Interviewer: The target is cell division protein ZapE from an Alphaproteobacteria bacterium: MAGRDITIAKVAGDIGYASFASLCDAPLAARDYLAIAGRFAGLVLADIPQFTEKDEHLARRFMWLIDALYDRGRFLVASAATDINDLYAGHQWRFEFDRTASRLGEMVARGQTTGS

The starting minibinder is: MEIKYEKSFKNGIIKVVIDGNEVVFLIIIPPEDRKRVLEGIKKLVEENPEDEALKAFYEALKEV

Backbone model:
């Protein structure tokens, strides 16, 4: 188990800290993002880029990561180059990324209203 | 590092300027976890004092 983990650079209890590149510019599959969402209560994720046409593989992995976090109700604290609606500037996953952006928006809304 | 906060259009999304560059923070934390997450990020910052990104996360999260 130890030493075979996906590259989560820093850990504080059940909180993982990693750069976007370490998680999504790596040869990981959807299953790996499910494992991350199962291991941590949430992630601090640094430096999400705007996804251009050269970054379609990164956008795909980001969508897998967000799906995993969304399905498990995990927290996300992230820094990004743009607003959610501007993150995707490619063509291949245009409609799929709209779903991911909607899920991010729903996650934000839920974080604001759970007190009732 | 100079951080300047801008008004968020959605609660949990914070735009800042860091050293002349716009950065967007996305903060999605269930209310029951906010204290624990803030304390955890504070610990990460303390353990990693040269990581300016972690400091920015902590400062942004304190404004929420």
């Amino acid at each position: 188990m130890a030493g075979r983990d996906i590259t989560i650079a820093k850990v504080a209890g059940d909180i993982g800290y990693a750069s976007f590149a370490s998680l999504c510019d790596a040869p990981l599959a959807a299953r790996d993002y499910l494992a991350i969402a199962g291991r941590f209560a949430g992630l601090v994720l640094a430096d999400i880029p705007q996804f251009t046409e050269k970054d379609e593989h990164l956008a795909r992995r980001f969508m897998w990561l967000i799906d995993a976090l969304y399905d498990r109700g995990r927290f996300l604290v992230a820094s990004a180059a743009t607003d959610i609606n501007d993150l995707y500037a490619g063509h291949q996953w245009r409609f799929e990324f709209d779903r991911t952006a909607s899920r991010l928006g729903e996650m934000v809304a839920r974080g604001q209203t759970t007190g009732s | 590092m100079e951080i300047k906060y801008e008004k968020s259009f959605k609660n949990g999304i914070i735009k800042v300027v860091i050293d002349g560059n716009e950065v967007v923070f996305l903060i999605i934390i269930p209310p029951e976890d906010r204290k624990r997450v803030l304390e955890g990020i504070k610990k990460l910052v303390e353990e990693n004092p040269e990581d300016e990104a972690l400091k920015a996360f902590y400062e942004a999260l304190k404004e929420v």

Every structure and binding outcome here is a computer prediction, with nothing measured.

The first mutant swaps binder residues with I41L and D51M. In helix 1, I41 touches target V44 and V77, while loop residue D51 hydrogen-bonds to target Y17. Does this make the binder stickier?

Designer: No, it is predicted to be about equally sticky. L41 keeps only target V44, and M51 lies against target K10 and Y17 without the hydrogen bond. The new packing may offset the losses.

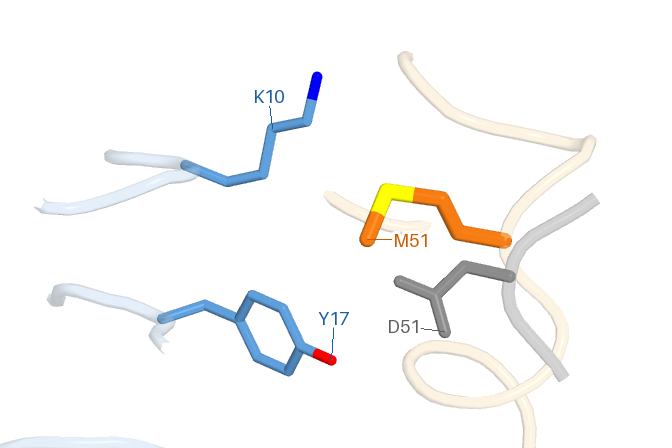
D51M beside target K10 and Y17, with the old side chain gray, the new one orange and target residues blue. Dashes in these pictures mark polar contacts in a single prediction; the description keeps to bonds found in a majority of the models.

Interviewer: Next come E22W and F25E in strand 3, with V37I in helix 1. E22 grazes target A81, F25 meets target S79, and V37 meets target F75. Gain or loss?

Designer: A predicted loss. W22 only skims target D47, and I37 adds target I15, but binder V24 loses its backbone hydrogen bond to target A80. E25 puts a negative charge near target D83, so repulsion is a plausible contributor.

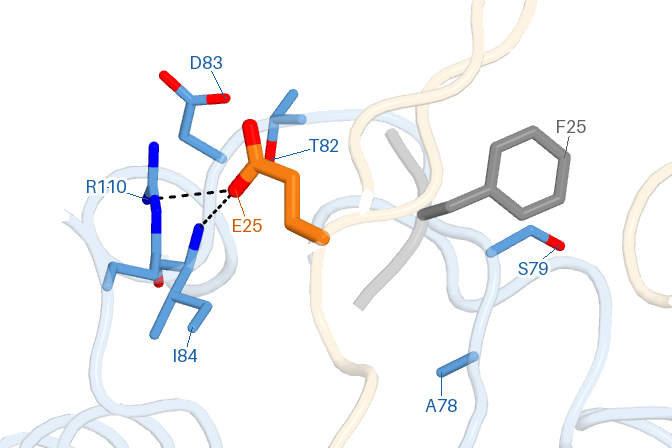
F25E with target S79, T82, D83 and I84.

Interviewer: Assess whether E22N with R36N damages binding. E22 has that faint contact with target A81, and R36, in helix 1, forms a salt bridge with target D14.

Designer: It doesn't; modelled binding is stable. N22 still grazes target A81, and N36 merely brushes target I15. The salt bridge appears dispensable.

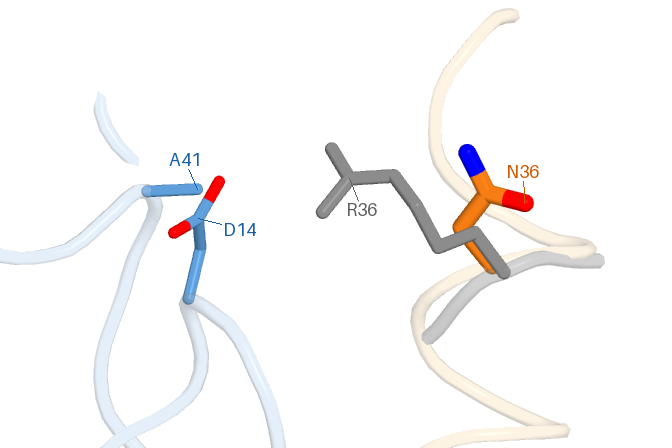
R36N with target D14 and A41.

Interviewer: In strand 3, L26 bonds backbone to backbone with target A78 and touches target I84. In helix 2, L54 rests on target Y17. Do L26V and L54I make the binder stickier?

Designer: No, predicted stickiness is about equal. V26 keeps the same partners, and I54 adds target K10, while binder D51 loses target Y17. Both replacements are hydrophobic and probably do much the same job as before.

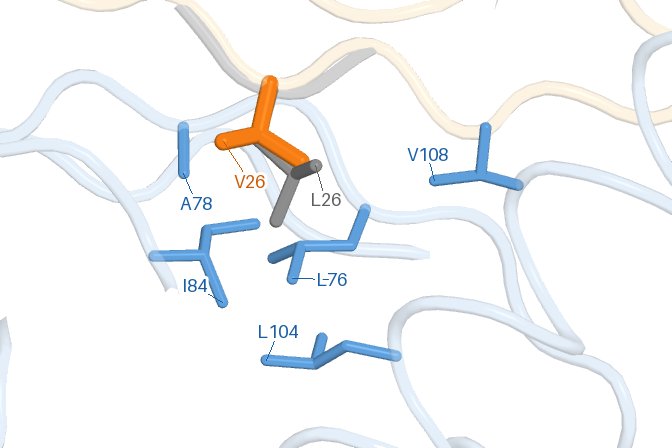
L26V among target A78, I84 and L104.

Interviewer: In helix 1, E32 skims target T114, and L44 touches target K10 and A12. Is E32L with L44M a gain or a loss?

Designer: Seemingly neither; the prediction is a wash, so the starting design remains the incumbent. L32 has no lasting contact, while M44 extends to target V11, I15 and Y17. Binder D51 trades target Y17 for a salt bridge with target K10. The wider contact brings no evident benefit.

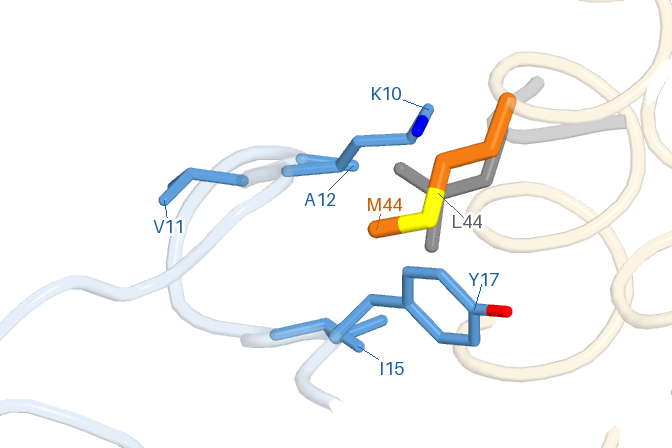
L44M with target K10, V11, A12, I15 and Y17.

Interviewer: Do I28A and L44W damage binding? I28, in strand 3, bonds to the backbone of target L76 and contacts target L76, M107 and V108. L44 sits against target K10 and A12.

Designer: They don't; predicted binding improves, and this mutant becomes the incumbent. A28 keeps the same partners, while W44 spreads across target K10, V11, A12, I15, Y17 and V44. The broad indole ring may cover this largely nonpolar patch better than flexible methionine does, though I28A could also contribute.

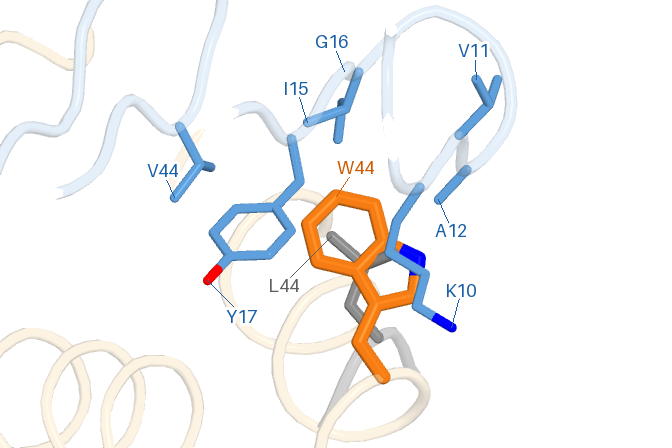
L44W with target K10, V11, A12, I15, Y17 and V44.

Interviewer: L26 now touches target A78 and I84, and A60, in helix 2, has no regular partner. Do L26I and A60V make the binder stickier?

Designer: Yes, stickier by prediction, and both swaps carry forward. I26 keeps the backbone bond and target I84 and reaches target L104, while binder I13 also meets target I84. V60 stays off the interface. Isoleucine's shape may suit this hydrophobic pocket, although an indirect effect of V60 remains possible.

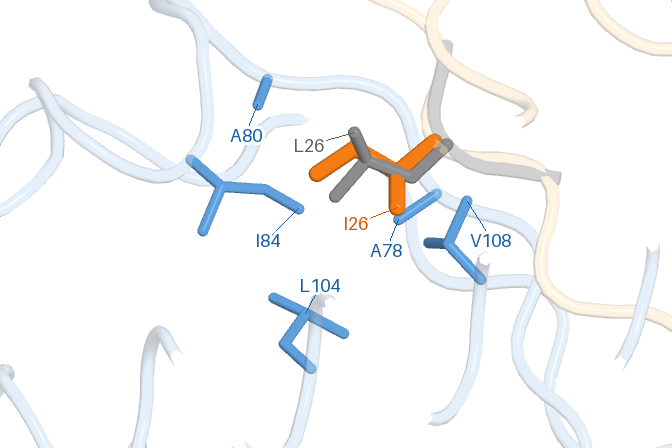
L26I among target A78, I84, L104 and V108.

Interviewer: Take I27M, V37H and L61K. In strand 3, I27 brushes target L76, V77, V108 and Q112. V37 contacts target I15 and F75, and L61, in helix 2, contacts target V77. Gain or loss?

Designer: Seemingly a loss, as computed. M27 and H37 both meet target V77, but H37 gives up valine's partners and K61 has no stable contact. Polar side chains probably suit this greasy surface poorly, though no single swap can be blamed.

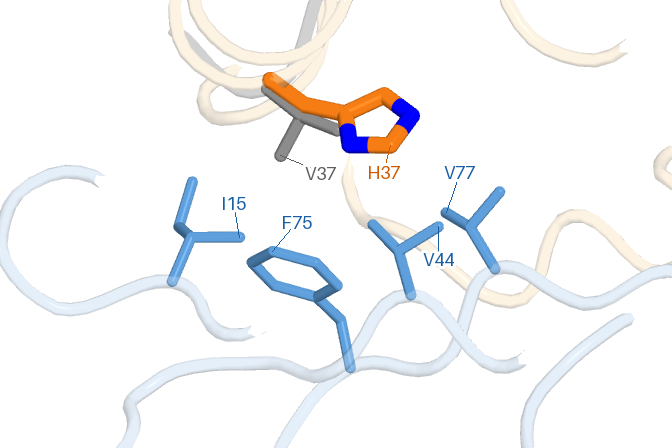
V37H with target I15, V44, F75 and V77.

Interviewer: Assess whether F25Y with R34K damages binding. F25 lies on target S79, and R34, in helix 1, hydrogen-bonds to the backbone of target G111.

Designer: It doesn't; binding is expected to hold steady. Y25 keeps an aromatic ring on target S79. K34 loses the hydrogen bond, which suggests that bond contributes little.

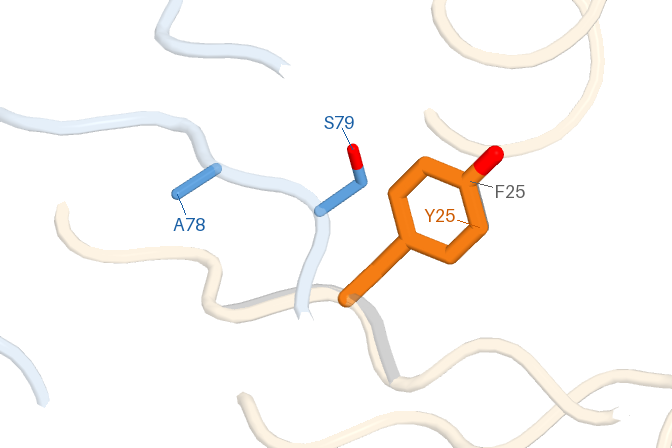
F25Y beside target A78 and S79.

Interviewer: In the loop after strand 3, I29 touches target F75 and V77, and P30 touches target F75. Do I29L and P30F make the binder stickier?

Designer: No, about equally sticky in the prediction. L29 keeps both partners, F30 meets target R110 instead, and binder R34 loses its hydrogen bond. Leucine likely preserves the packing that matters.

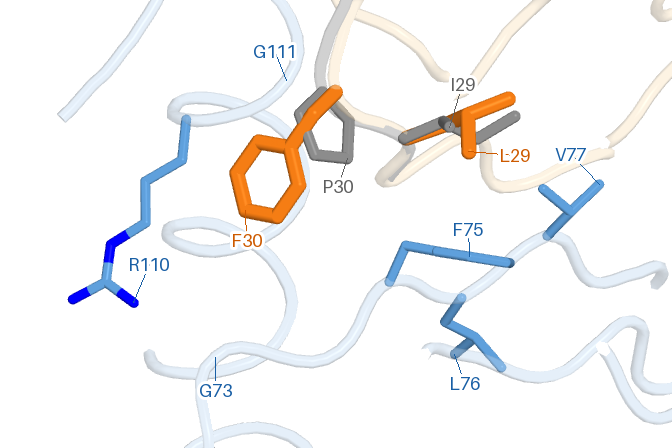
I29L and P30F with target F75, V77, R110 and G111.

Interviewer: Now Y5M, V24T and I26Q. Y5, in strand 1, has no lasting contact. V24, in strand 3, bonds to target A80 and touches target T82 and D83, and I26 sits against target I84 and L104. Gain or loss?

Designer: A large predicted loss. M5 stays uninvolved and the backbone bonds survive, but T24 loses its packing and binder A28 loses its packing against target L76 and M107. Q26 lies among target I84, L104 and V108. Burying a polar amide there is probably costly, though the swaps aren't separated.

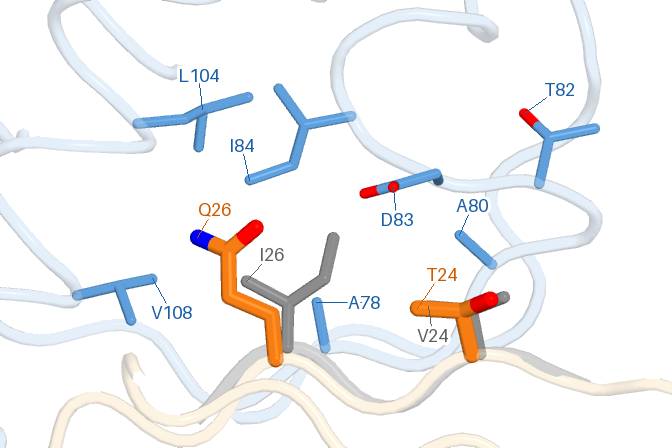
I26Q and V24T with target T82, D83, I84, L104 and V108.

Interviewer: Do A28M, I29M and L54N damage binding? A28 contacts target L76, M107 and V108, I29 contacts target F75 and V77, and L54 contacts target Y17.

Designer: They do; modelled binding suffers. Those contacts all persist and M28 adds target L104, so they offer no clear explanation. Crowding at binder position 28, or polar asparagine against the ring of target Y17, might be responsible.

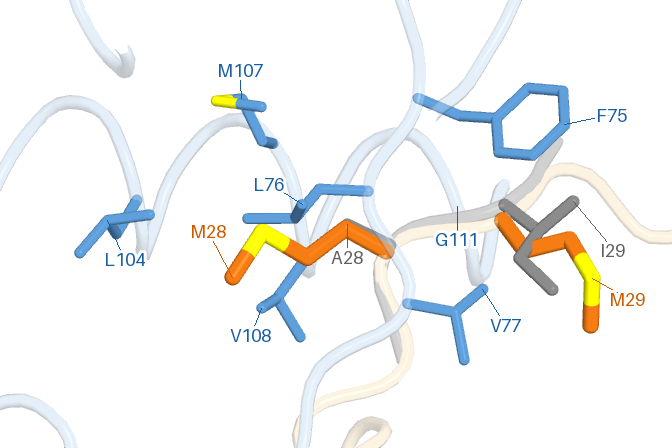
A28M and I29M with target F75, L76, V77, L104 and M107.

Interviewer: I27 lightly touches target L76, V77, V108 and Q112. P31, in helix 1, meets target T113 and T114, and L61 meets target V77. Do I27L, P31K and L61M make the binder stickier?

Designer: Yes, it is predicted to be stickier, and this mutant is the new incumbent. L27 keeps the light contacts, K31 grazes target G111 and T114, and M61 only brushes target V77, which hardly explains the gain. The effect may be indirect, since binder E47 gains a salt bridge with target K10 and binder R36 settles against target I15.

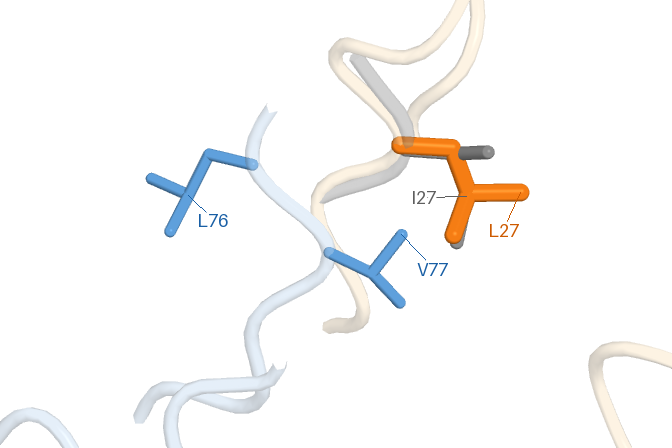
I27L beside target L76 and V77.

Interviewer: K15, in strand 2, now just grazes target D83, and D33, in helix 1, touches target F75. Is K15R with D33E a gain or a loss?

Designer: Seemingly neither, as modelled. R15 forms a salt bridge with target D83, and E33 keeps target F75. Competition from water may leave the bridge with little net value.

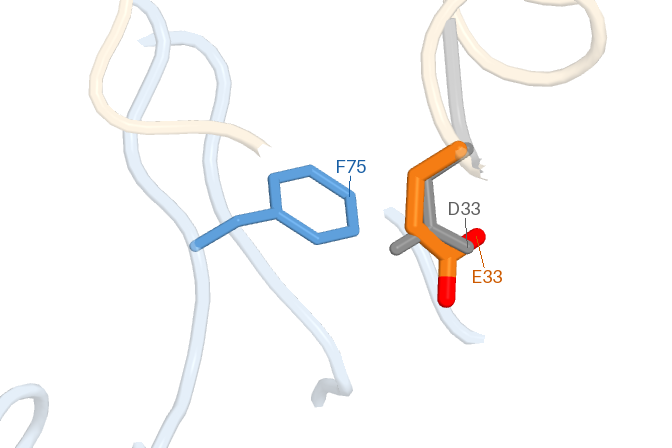
D33E beside target F75.

Interviewer: Assess whether R34V, R36K and M61Q damage binding. R34 bonds to target G111, R36 pairs with target D14 and touches target I15, and M61 skims target V77.

Designer: They do; predicted binding suffers. V34 and Q61 have no steady partners, and K36 keeps only target I15. Each arginine's polar link proves expendable in an earlier mutant, so the cause may be their combined loss, valine's poor fit to a helix, or polarity at binder position 61.

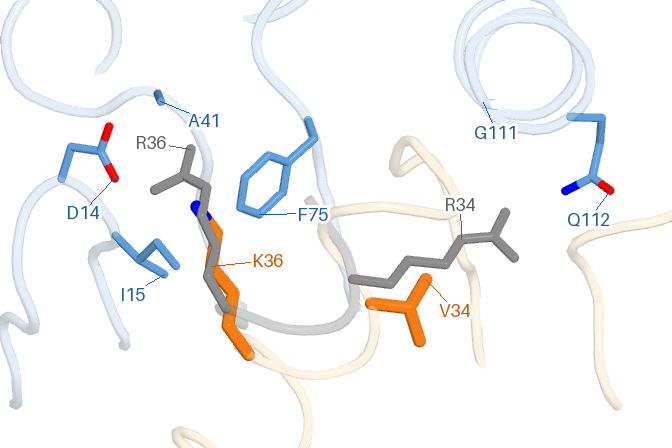
R36K and R34V with target D14, I15 and G111.

Interviewer: D33 rests on target F75, and R36 engages target D14 and I15. Do D33I and R36S make the binder stickier?

Designer: No, computed stickiness is about the same. I33 keeps target F75, while S36 lets go of the target. Again, the bridge to target D14 looks optional.

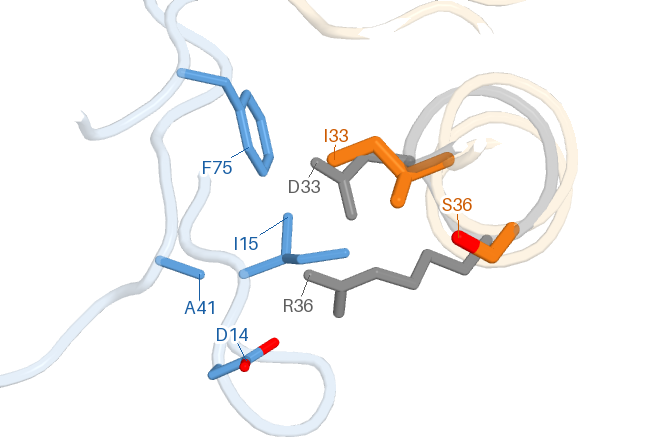
R36S and D33I with target D14, I15 and F75.

Interviewer: E32 now has no regular contact, and L54 leans on target Y17. Is E32Q with L54V a gain or a loss?

Designer: A predicted loss. Neither new residue holds the target. Binder W44 loses target V11 and A12 while gaining target A18, and binder V37 loses target I15. Valine may be too short to reach target Y17, letting the helices shift, whereas the larger isoleucine is tolerated in the starting design.

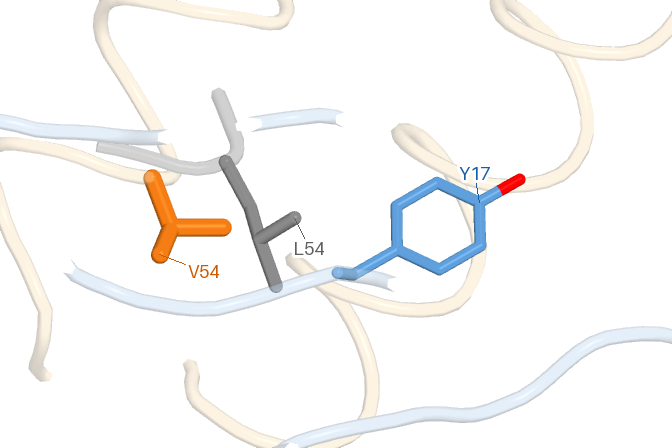
L54V beside target Y17.

Interviewer: Do F9P and K15R damage binding? F9 sits in a loop with no lasting target contact, and K15 brushes target D83.

Designer: They don't; predicted binding is stable, and the incumbent stays. P9 remains off the interface, and R15 again bridges to target D83, apparently to little benefit.

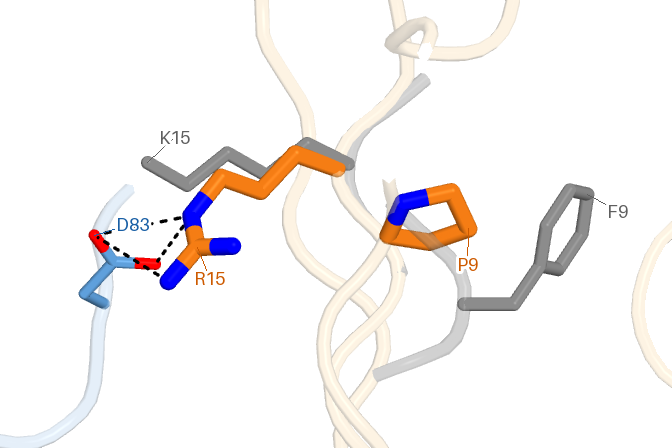
K15R and F9P, with target D83.

Interviewer: Which design is best overall?

Designer: The incumbent carrying L26I, I27L, I28A, P31K, L44W, A60V and L61M, which is predicted to bind far better than the start, with a confidently modelled interface: MEIKYEKSFKNGIIKVVIDGNEVVFILAIPKEDRKRVLEGIKKWVEENPEDEALKAFYEVMKEV

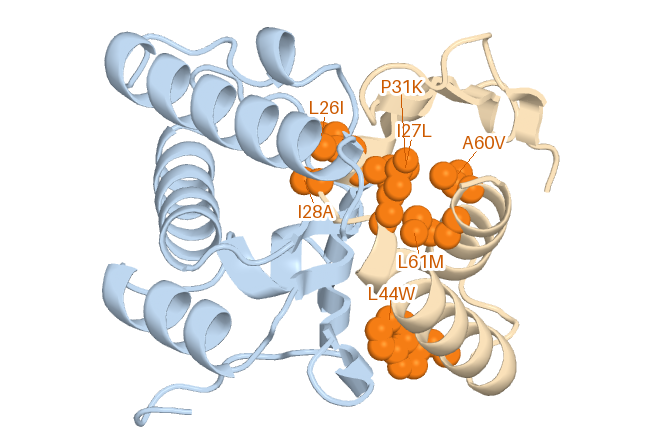
The final complex, with the target pale blue, the binder pale orange and side chains that differ from the start as orange spheres.

Interviewer: What does this target want from a binder?

Designer: The predictions favor a strand whose positions 24, 26 and 28 pair with the backbone of target A80, A78 and L76. Its side chains are best kept nonpolar: valine at 24, isoleucine at 26 toward target I84 and L104, and alanine suffices at 28. Nearby, they favor an aromatic ring at binder position 25 and a hydrophobic residue at 29 over target F75 and V77.

On the binder's helices, they favor tryptophan at 44 across the patch around target I15 and Y17, valine at 37, a leucine-sized hydrophobe at 54 and a nonpolar residue at 61. Binder F57 lies broadly across the target's sheet, though no swap tests it. Salt bridges to target D14 and D83 appear optional.

With the caution that these swaps come in groups, the predictions argue against an acid at binder position 25 near target D83, polar residues at binder positions 24, 26, 37, 54 and 61, and a shorter side chain at 54.